The target is a cupredoxin domain-containing protein from Hyphomicrobiales, and the binder is a nanobody; residues in both are numbered straight along the chain shown.

Target sequence: MAVAFCGGALVAASPALAEDGPTLTLTVKDHKFDQAQPKAVANKPFTIIVKNLDQTPMEFESKSLRVEKIIKGGAEASFKIRALAPGKYKFEDEFHDKTAKGELVVE

Starting nanobody: QVQLVESGGGLVQPGGRLRLSCAASGFTFSTYLMQWYRQSPGTERELVAAISGKGNVTDYGDSVKGRFTISRDNAKTTVYLEMNSLKPEDTATYYCSAYGKVNSYWGRGTQVTVSS

Predicted starting complex, target first:
């Protein structure tokens, strides 16, 4: 089991956020996200952590959130998300998109 | 029929460079995640590098970050691994793998030996 941090939230070199703002954790198991319609607060930046509990690779992808990253089996990735207008923002695992998809509800 | 054919392996001194290629045929290359894995005798296969179908997103194993670069040419249906600053610990059989929405495929591997 690999414990690896990718991306920015745990990189010790940068005080990117003065506060560790809201964190949304999404978990993928059996090629399904644990939350189909997670929620975030509009007009405030936040962090998404995606944990891939499967042994197969995934590609977390959202055009509207402007994120795209390969997450190997057993690993996780962190994404700093800009302040978003109210709305719905689709996301998916590109390689299991029939089952592993969801919609972030920002309000 | 699907084929993944690795080439470019060989014997190289520590600190040297190699470029591996994996020529693919028999499937829609641009829709597959392409990966390089490696394995030494008596160990489990480990991920070396991965690249998205469009080629715009990559991932690397911790031990090779900064030294290896994965790339792909979708017109030539070929994925590459540029290996720089090679160490004896990089000695392994290197396998090309294609991971798609329905199927996955593996090549037969190419040997890389880093030794004086």
């Amino acid at each position: 089991m690999a414990v690896a941090f990718c991306g920015g939230a745990l990189v010790a070199a940068s005080p990117a956020l003065a506060e560790d703002g809201p964190t949304l954790t999404l978990t993928v198991k059996d090629h399904k996200f644990d939350q189909a319609q997670p929620k975030a607060v509009a007009n405030k930046p936040f962090t998404i952590i995606v944990k891939n509990l499967d042994q197969t690779p995934m590609e977390f992808e959202s055009k509207s959130l402007r994120v795209e990253k390969i997450i190997k089996g057993g690993a996780e990735a962190s994404f700093k998300i800009r302040a978003l207008a109210p709305g719905k923002y689709k996301f998916e695992d590109e390689f299991h998109d029939k089952t592993a998809k969801g919609e972030l509800v920002v309000e | 029929q699907v084929q993944l054919v690795e080439s470019g392996g060989g014997l190289v001194q520590p600190g040297g460079r190699l470029r591996l290629s994996c020529a693919a045929s028999g499937f829609t290359f641009s829709t597959y995640l392409m990966q390089w894995y490696r394995q030494s005798p008596g160990t489990e296969r480990e991920l070396v590098a991965a690249i998205s179908g469009k080629g715009n997103v990559t991932d690397y194993g911790d031990s090779v970050k900064g030294r290896f670069t994965i790339s792909r040419d979708n017109a030539k249906t070929t994925v590459y691994l540029e290996m720089n600053s090679l160490k004896p610990e990089d000695t392994a059989t290197y396998y090309c793998s294609a991971y798609g929405k329905v199927n996955s495929y593996w090549g037969r591997g190419t040997q890389v030996t880093v030794s004086s």

Nothing here was measured: the structures are computed, and the effect of each sequence change is inferred from a structure prediction model's own score for the interface.

The first mutant carries three swaps, V57L and D59L in CDR2 and K101R in CDR3. It is a better predicted binder than the starting design and becomes the current lead. V57 already lies against the target's E68, K69 and I70; L57 keeps those and reaches E59 as well. D59 touches I70, and L59 adds K72. K101 sits on F95 and pairs with D97, and R101 holds both contacts while its side chain also hydrogen-bonds to the backbone of E94. Larger greasy side chains in CDR2 and a side chain with more hydrogen-bonding capacity in CDR3 probably both suit this surface, but the three swaps came together, so none can claim the gain.

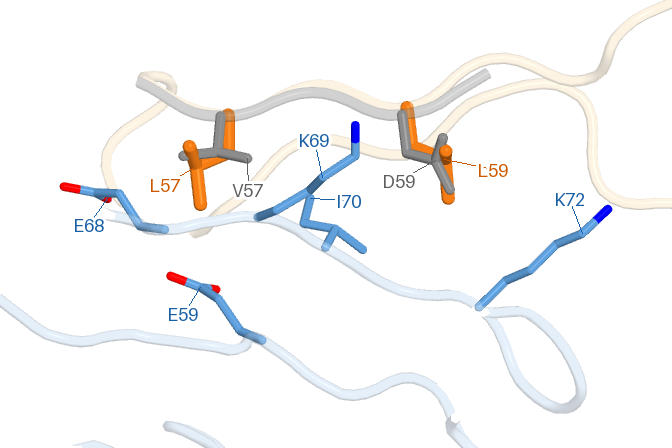
Close-up of V57L and D59L, with the old side chains in gray, the new ones in orange and the target's E59, E68, K69, I70 and K72 in blue. Here and below, any dashes link polar atoms that lie close in one sampled model; the description keeps to bonds found in a majority of the models.

The next mutant tests CDR3 alone with R101T, and it ranks far worse, so the lead stands. In the lead, R101 bonds to the backbone of E94, lies along F95 and forms a salt bridge with D97. T101 keeps only the contact with F95. Threonine is short and uncharged, so it cannot replace the ionic pairing, which is the likely reason for the drop.

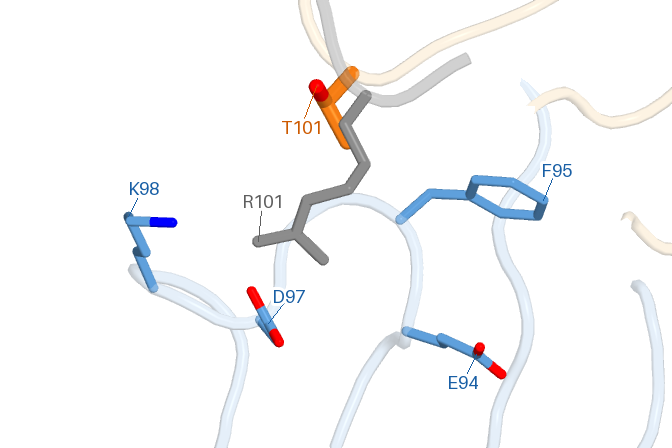
Close-up of R101T, with the target's E94, F95, D97 and K98.

R101D, at the same position, is predicted to impair binding severely and is dropped. The model gives no reliable placement for D101, so its contacts can't be read. The inference from charge is simple: an acid now faces a stretch of target that holds E94 and D97, where repulsion would replace attraction.

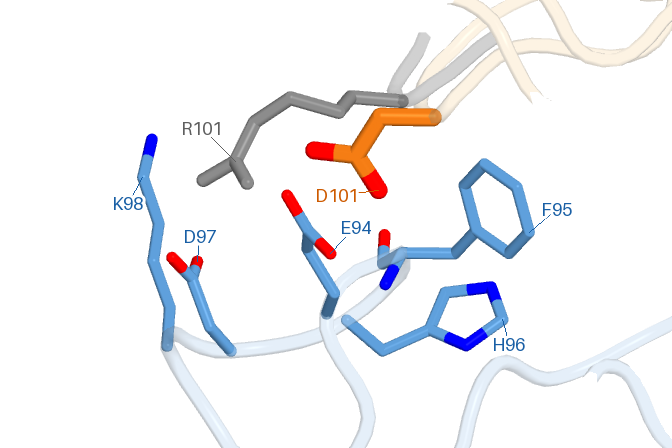
Close-up of R101D, with the target's E94, F95, H96, D97 and K98.

Another mutant combines S52E in CDR2 with Y99W and R101N in CDR3. It is far inferior by the score, and the lead is unchanged. S52 only grazes the target's E59 and I70, whereas Y99 is a major contact, lying against T56, P57, F95 and H96 and hydrogen-bonding to H96. None of the three new side chains is placed with confidence. E52 would bring negative charge close to E59, and N101 gives up the positive charge facing D97; either could contribute, but this mutant can't separate them from the tryptophan.

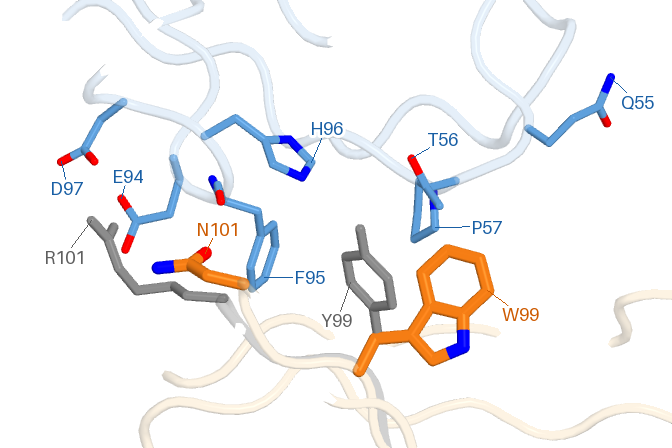
Close-up of Y99W and R101N, the mutant laid onto the earlier design's pose, with the target's Q55, T56, P57, E94, F95, H96 and D97.

Y99L changes the CDR3 tyrosine by itself. This mutant is expected to hurt binding badly, and it is not kept. L99 still meets F95 but loses T56, P57 and H96, along with the hydrogen bond. The damage spreads: the binder's L33 no longer touches P57, and its framework L47 comes away from K72. Leucine is greasy but has neither an aromatic ring nor a hydroxyl, so it probably can't do the tyrosine's double job.

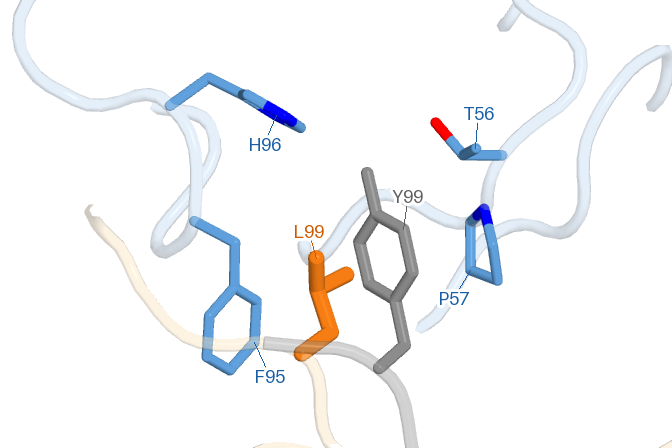
Close-up of Y99L, with the target's T56, P57, F95 and H96.

L33F moves to CDR1, and the result is a much poorer predicted binder; the lead stays put. L33 nestles against P57, I70 and F95. F33 is just as greasy but bulkier, and the model can't settle on a position for it. The likeliest reading is that there is too little room here for an aromatic ring.

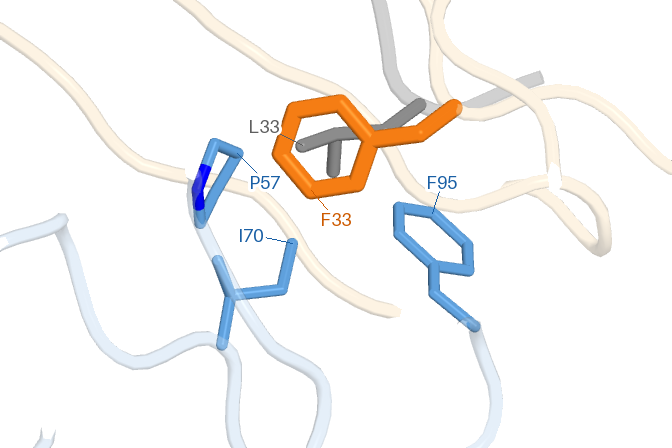
Close-up of L33F, with the target's P57, I70 and F95.

In CDR2, L57A ranks far worse than the lead and is set aside. L57 spans E59, E68, K69 and I70, while A57 reaches only E68. Alanine is presumably too small to cover this patch of strand residues, which includes the greasy I70 and the carbon-rich parts of its charged neighbors.

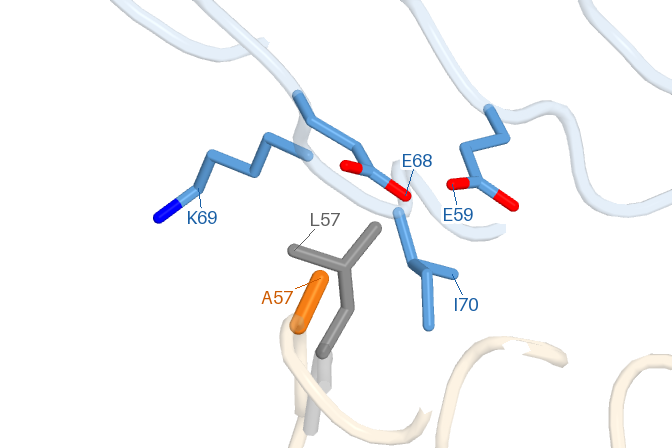
Close-up of L57A, with the target's E59, E68, K69 and I70.

N103G, further along CDR3, ranks better, and this mutant becomes the current lead. The contacts don't explain why: neither N103 nor G103 has a steady contact with the target. Any benefit would have to be indirect, perhaps through the shape or flexibility of the loop, since glycine allows backbone conformations that other residues disfavor.

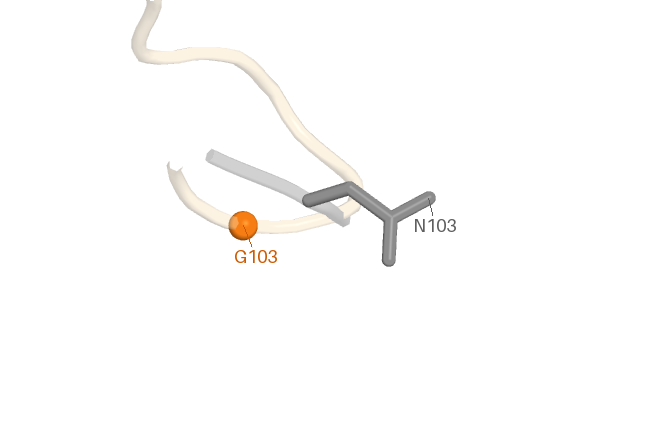
Close-up of N103G, where no target residue is close enough to be drawn.

S52R, tried on this new lead, is predicted to impair binding by a wide margin and is not carried forward. S52 makes only slight contact with E59 and I70. An arginine might look attractive beside an acidic residue, yet R52 gets no dependable position. A long, charged side chain is probably too large for a spot that a small serine fills quietly.

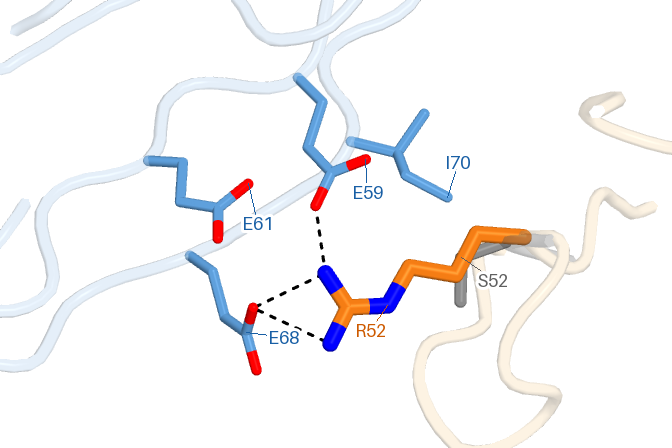
Close-up of S52R, with the target's E59, E61, E68 and I70.

The following mutant combines S52G and L57F in CDR2 with R101K in CDR3. By the score it is far inferior, and the lead remains. The model can't place any of the three new residues reliably. L57 and R101 both make broad contact in the lead, so changing them together disturbs two parts of the interface at once. The extra bulk of F57 is one possible culprit, but the blame can't be assigned.

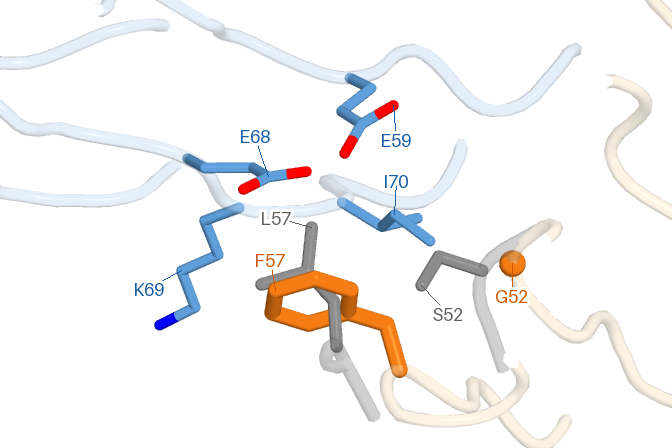
Close-up of L57F and S52G, with the target's E59, E68, K69 and I70.

L59D, R101K and G103R come together in the next mutant, which turns out to be a far poorer predicted binder and is discarded. Its contacts make an instructive puzzle. K101 still lies against F95, and it pairs with both E94 and D97; the backbone of the binder's Y60 even gains a hydrogen bond to K72. On the other side, D59 touches I70 but not K72, and R103, like G103, finds no lasting partner. The listed contacts don't account for so large a fall, and the three swaps can't be told apart here.

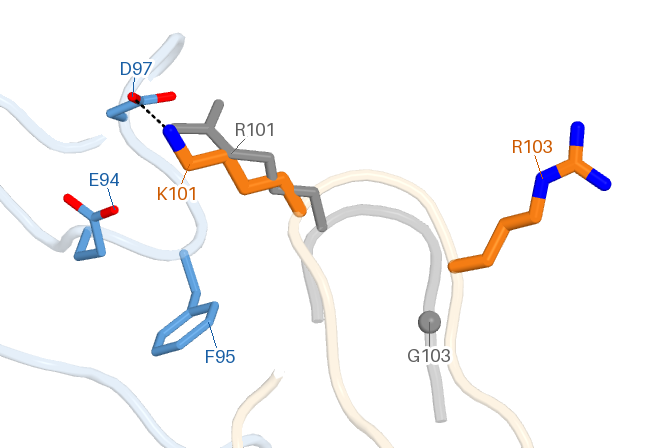
Close-up of R101K and G103R, with the target's E94, F95 and D97.

Y99N returns to the central CDR3 tyrosine, and it is expected to hurt badly, leaving the lead as it was. In this lead Y99 hydrogen-bonds to T56 and H96 while covering T56, P57 and F95. N99 can form hydrogen bonds too, but the model finds no trustworthy position for it. Polarity without the aromatic ring seems not to be enough.

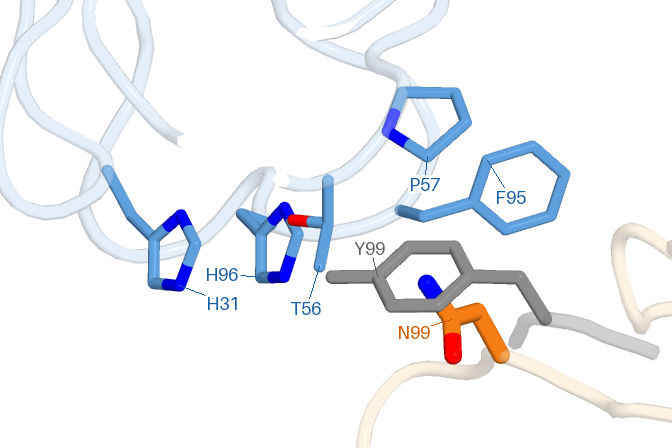
Close-up of Y99N, with the target's H31, T56, P57, F95 and H96.

L33R puts a charge in the middle of CDR1's greasy contact. The mutant ranks far worse and goes no further. L33 sits among P57, I70 and F95, none of which offers a charge to pair with, and R33 is left without a confident placement. Burying a long cationic side chain among such neighbors is likely to be costly.

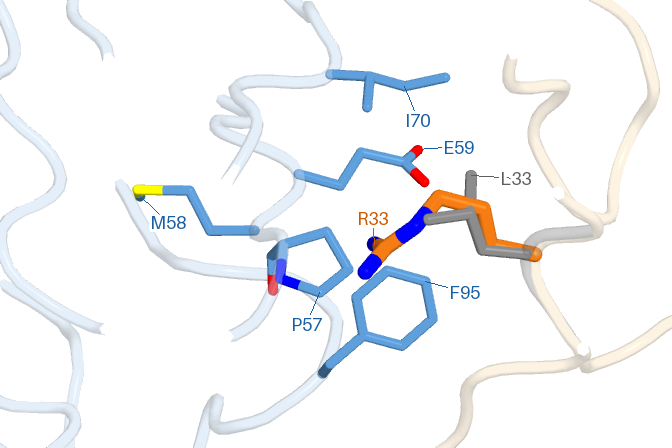
Close-up of L33R, the mutant laid onto the earlier design's pose, with the target's P57, M58, E59, I70 and F95.

Q35L, also in CDR1, is predicted to improve binding, and it gives a new current lead. The contacts say little about the cause, because Q35 and L35 alike only skim P57. Swapping a polar side chain for a greasy one near a proline may suit the surroundings, but that is a guess and not something the contacts show.

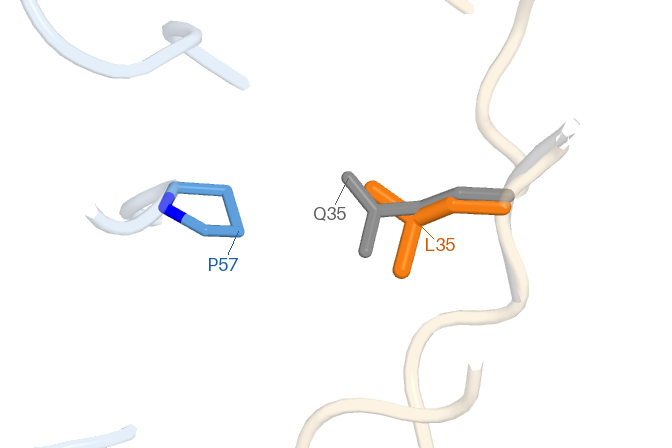
Close-up of Q35L, with the target's P57.

L59D now appears alone, in CDR2. It is a far poorer predicted binder, and the lead keeps its leucine. L59 covers I70 and K72, whereas D59 retains I70 and loses K72. An acid near a lysine might be expected to form a salt bridge, but none is predicted. The charged side chain probably gives up greasy contact and gets nothing back for it.

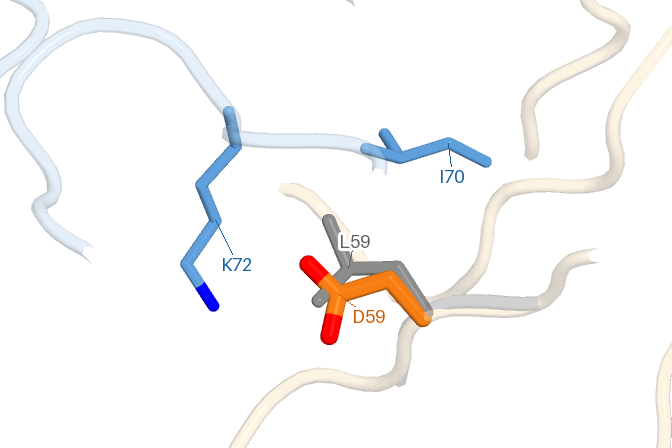
Close-up of L59D, with the target's I70 and K72.

L57R, two positions earlier, ranks far below the lead and is rejected. With E59 and E68 close by, a positive charge sounds plausible, but K69 is there too, and R57 has no position the model trusts. Whatever attraction the acids offer, it apparently doesn't make up for losing a compact greasy side chain.

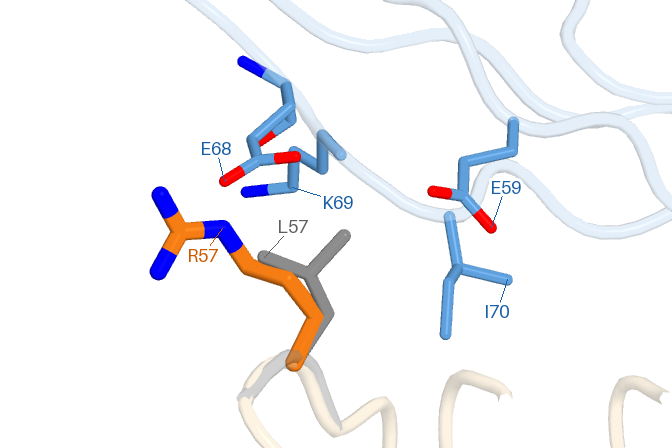
Close-up of L57R, the mutant laid onto the earlier design's pose, with the target's E59, E68, K69 and I70.

L33I is the gentlest change tried at this CDR1 position, yet by the score it is inferior by a large margin, and L33 is retained. I33 still meets I70 and F95 but loses P57. Isoleucine is as greasy as leucine and the same size, so the difference probably lies in where its branch falls.

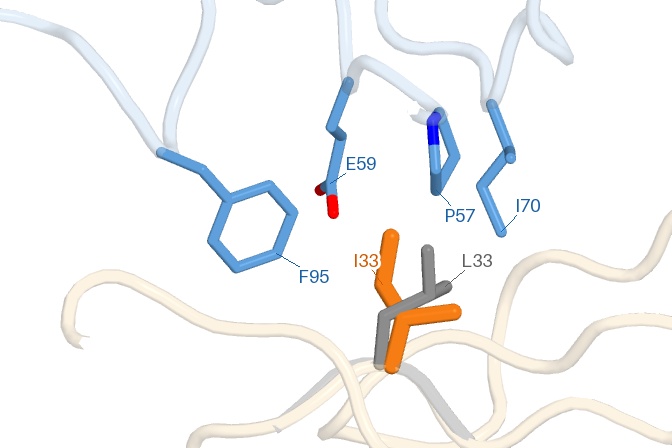
Close-up of L33I, with the target's P57, E59, I70 and F95.

Y99W, this time by itself, is predicted to impair binding heavily, and the lead holds. Tryptophan is aromatic and can form a hydrogen bond, but W99 isn't placed with confidence where Y99 meets T56, P57, F95 and H96. Its larger ring system probably doesn't fit the space that tyrosine occupies.

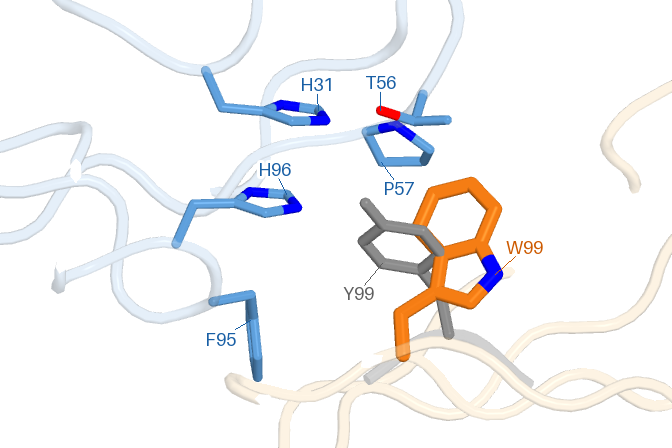
Close-up of Y99W, with the target's H31, T56, P57, F95 and H96.

I51L in CDR2 joins Y99S and G100W in CDR3 for another mutant. It ranks far worse, and the lead is unchanged. I51 only brushes I70 and G100 only brushes F95, while Y99 is a main anchor. None of the replacements is confidently positioned. Serine keeps a hydroxyl but has no ring, which may matter most, though the swaps can't be separated.

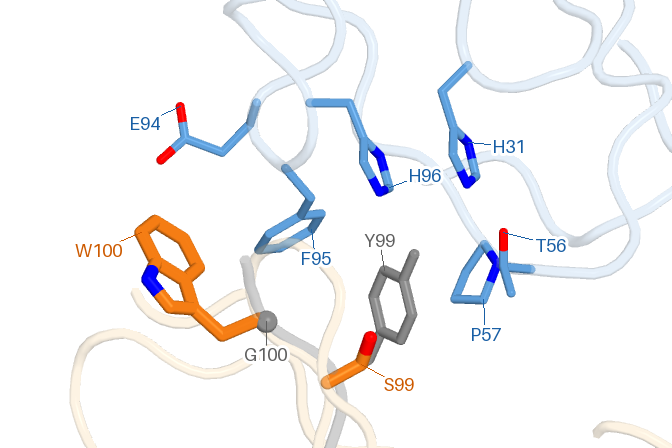
Close-up of Y99S and G100W, the mutant laid onto the earlier design's pose, with the target's H31, T56, P57, E94, F95 and H96.

The best design overall is therefore the lead that carries V57L, D59L, K101R, N103G and Q35L. It ranks far better than the starting nanobody, and its predicted interface is confident.

Final nanobody: QVQLVESGGGLVQPGGRLRLSCAASGFTFSTYLMLWYRQSPGTERELVAAISGKGNLTLYGDSVKGRFTISRDNAKTTVYLEMNSLKPEDTATYYCSAYGRVGSYWGRGTQVTVSS

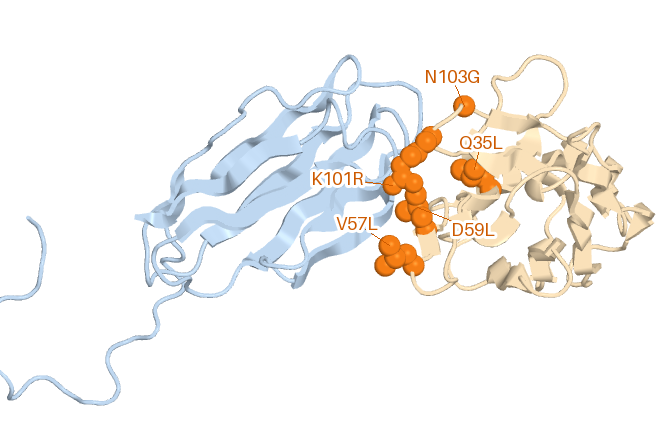
The whole final complex, with the target in pale blue, the binder in pale orange and the side chains that differ from the start shown as orange spheres.

What the predictions favor for this target is a greasy center with a positive charge at one edge. Position 99 wants tyrosine, whose ring covers T56, P57 and F95 while it hydrogen-bonds to H96; leucine, asparagine and tryptophan each fail alone. Position 33 wants leucine against P57, I70 and F95, and neither a larger, a charged nor a differently branched side chain replaces it. Position 57 favors leucine over alanine or arginine, and position 59 favors leucine over aspartate, so that together they cover I70 and its neighbors.

Position 101 needs a long, positive side chain facing E94 and D97. Threonine and aspartate fail there, while the preference for arginine over lysine is less certain, because those two were only ever exchanged alongside other swaps. Position 52 is best left small: arginine fails alone, and glutamate and glycine were tried only in combinations. Leucine at 35 and glycine at 103 are predicted to help, for reasons the contacts don't reveal. L47 on K72, A50 on I70 and N56 bonded to E68 complete the interface, but they were never varied, so their importance remains open.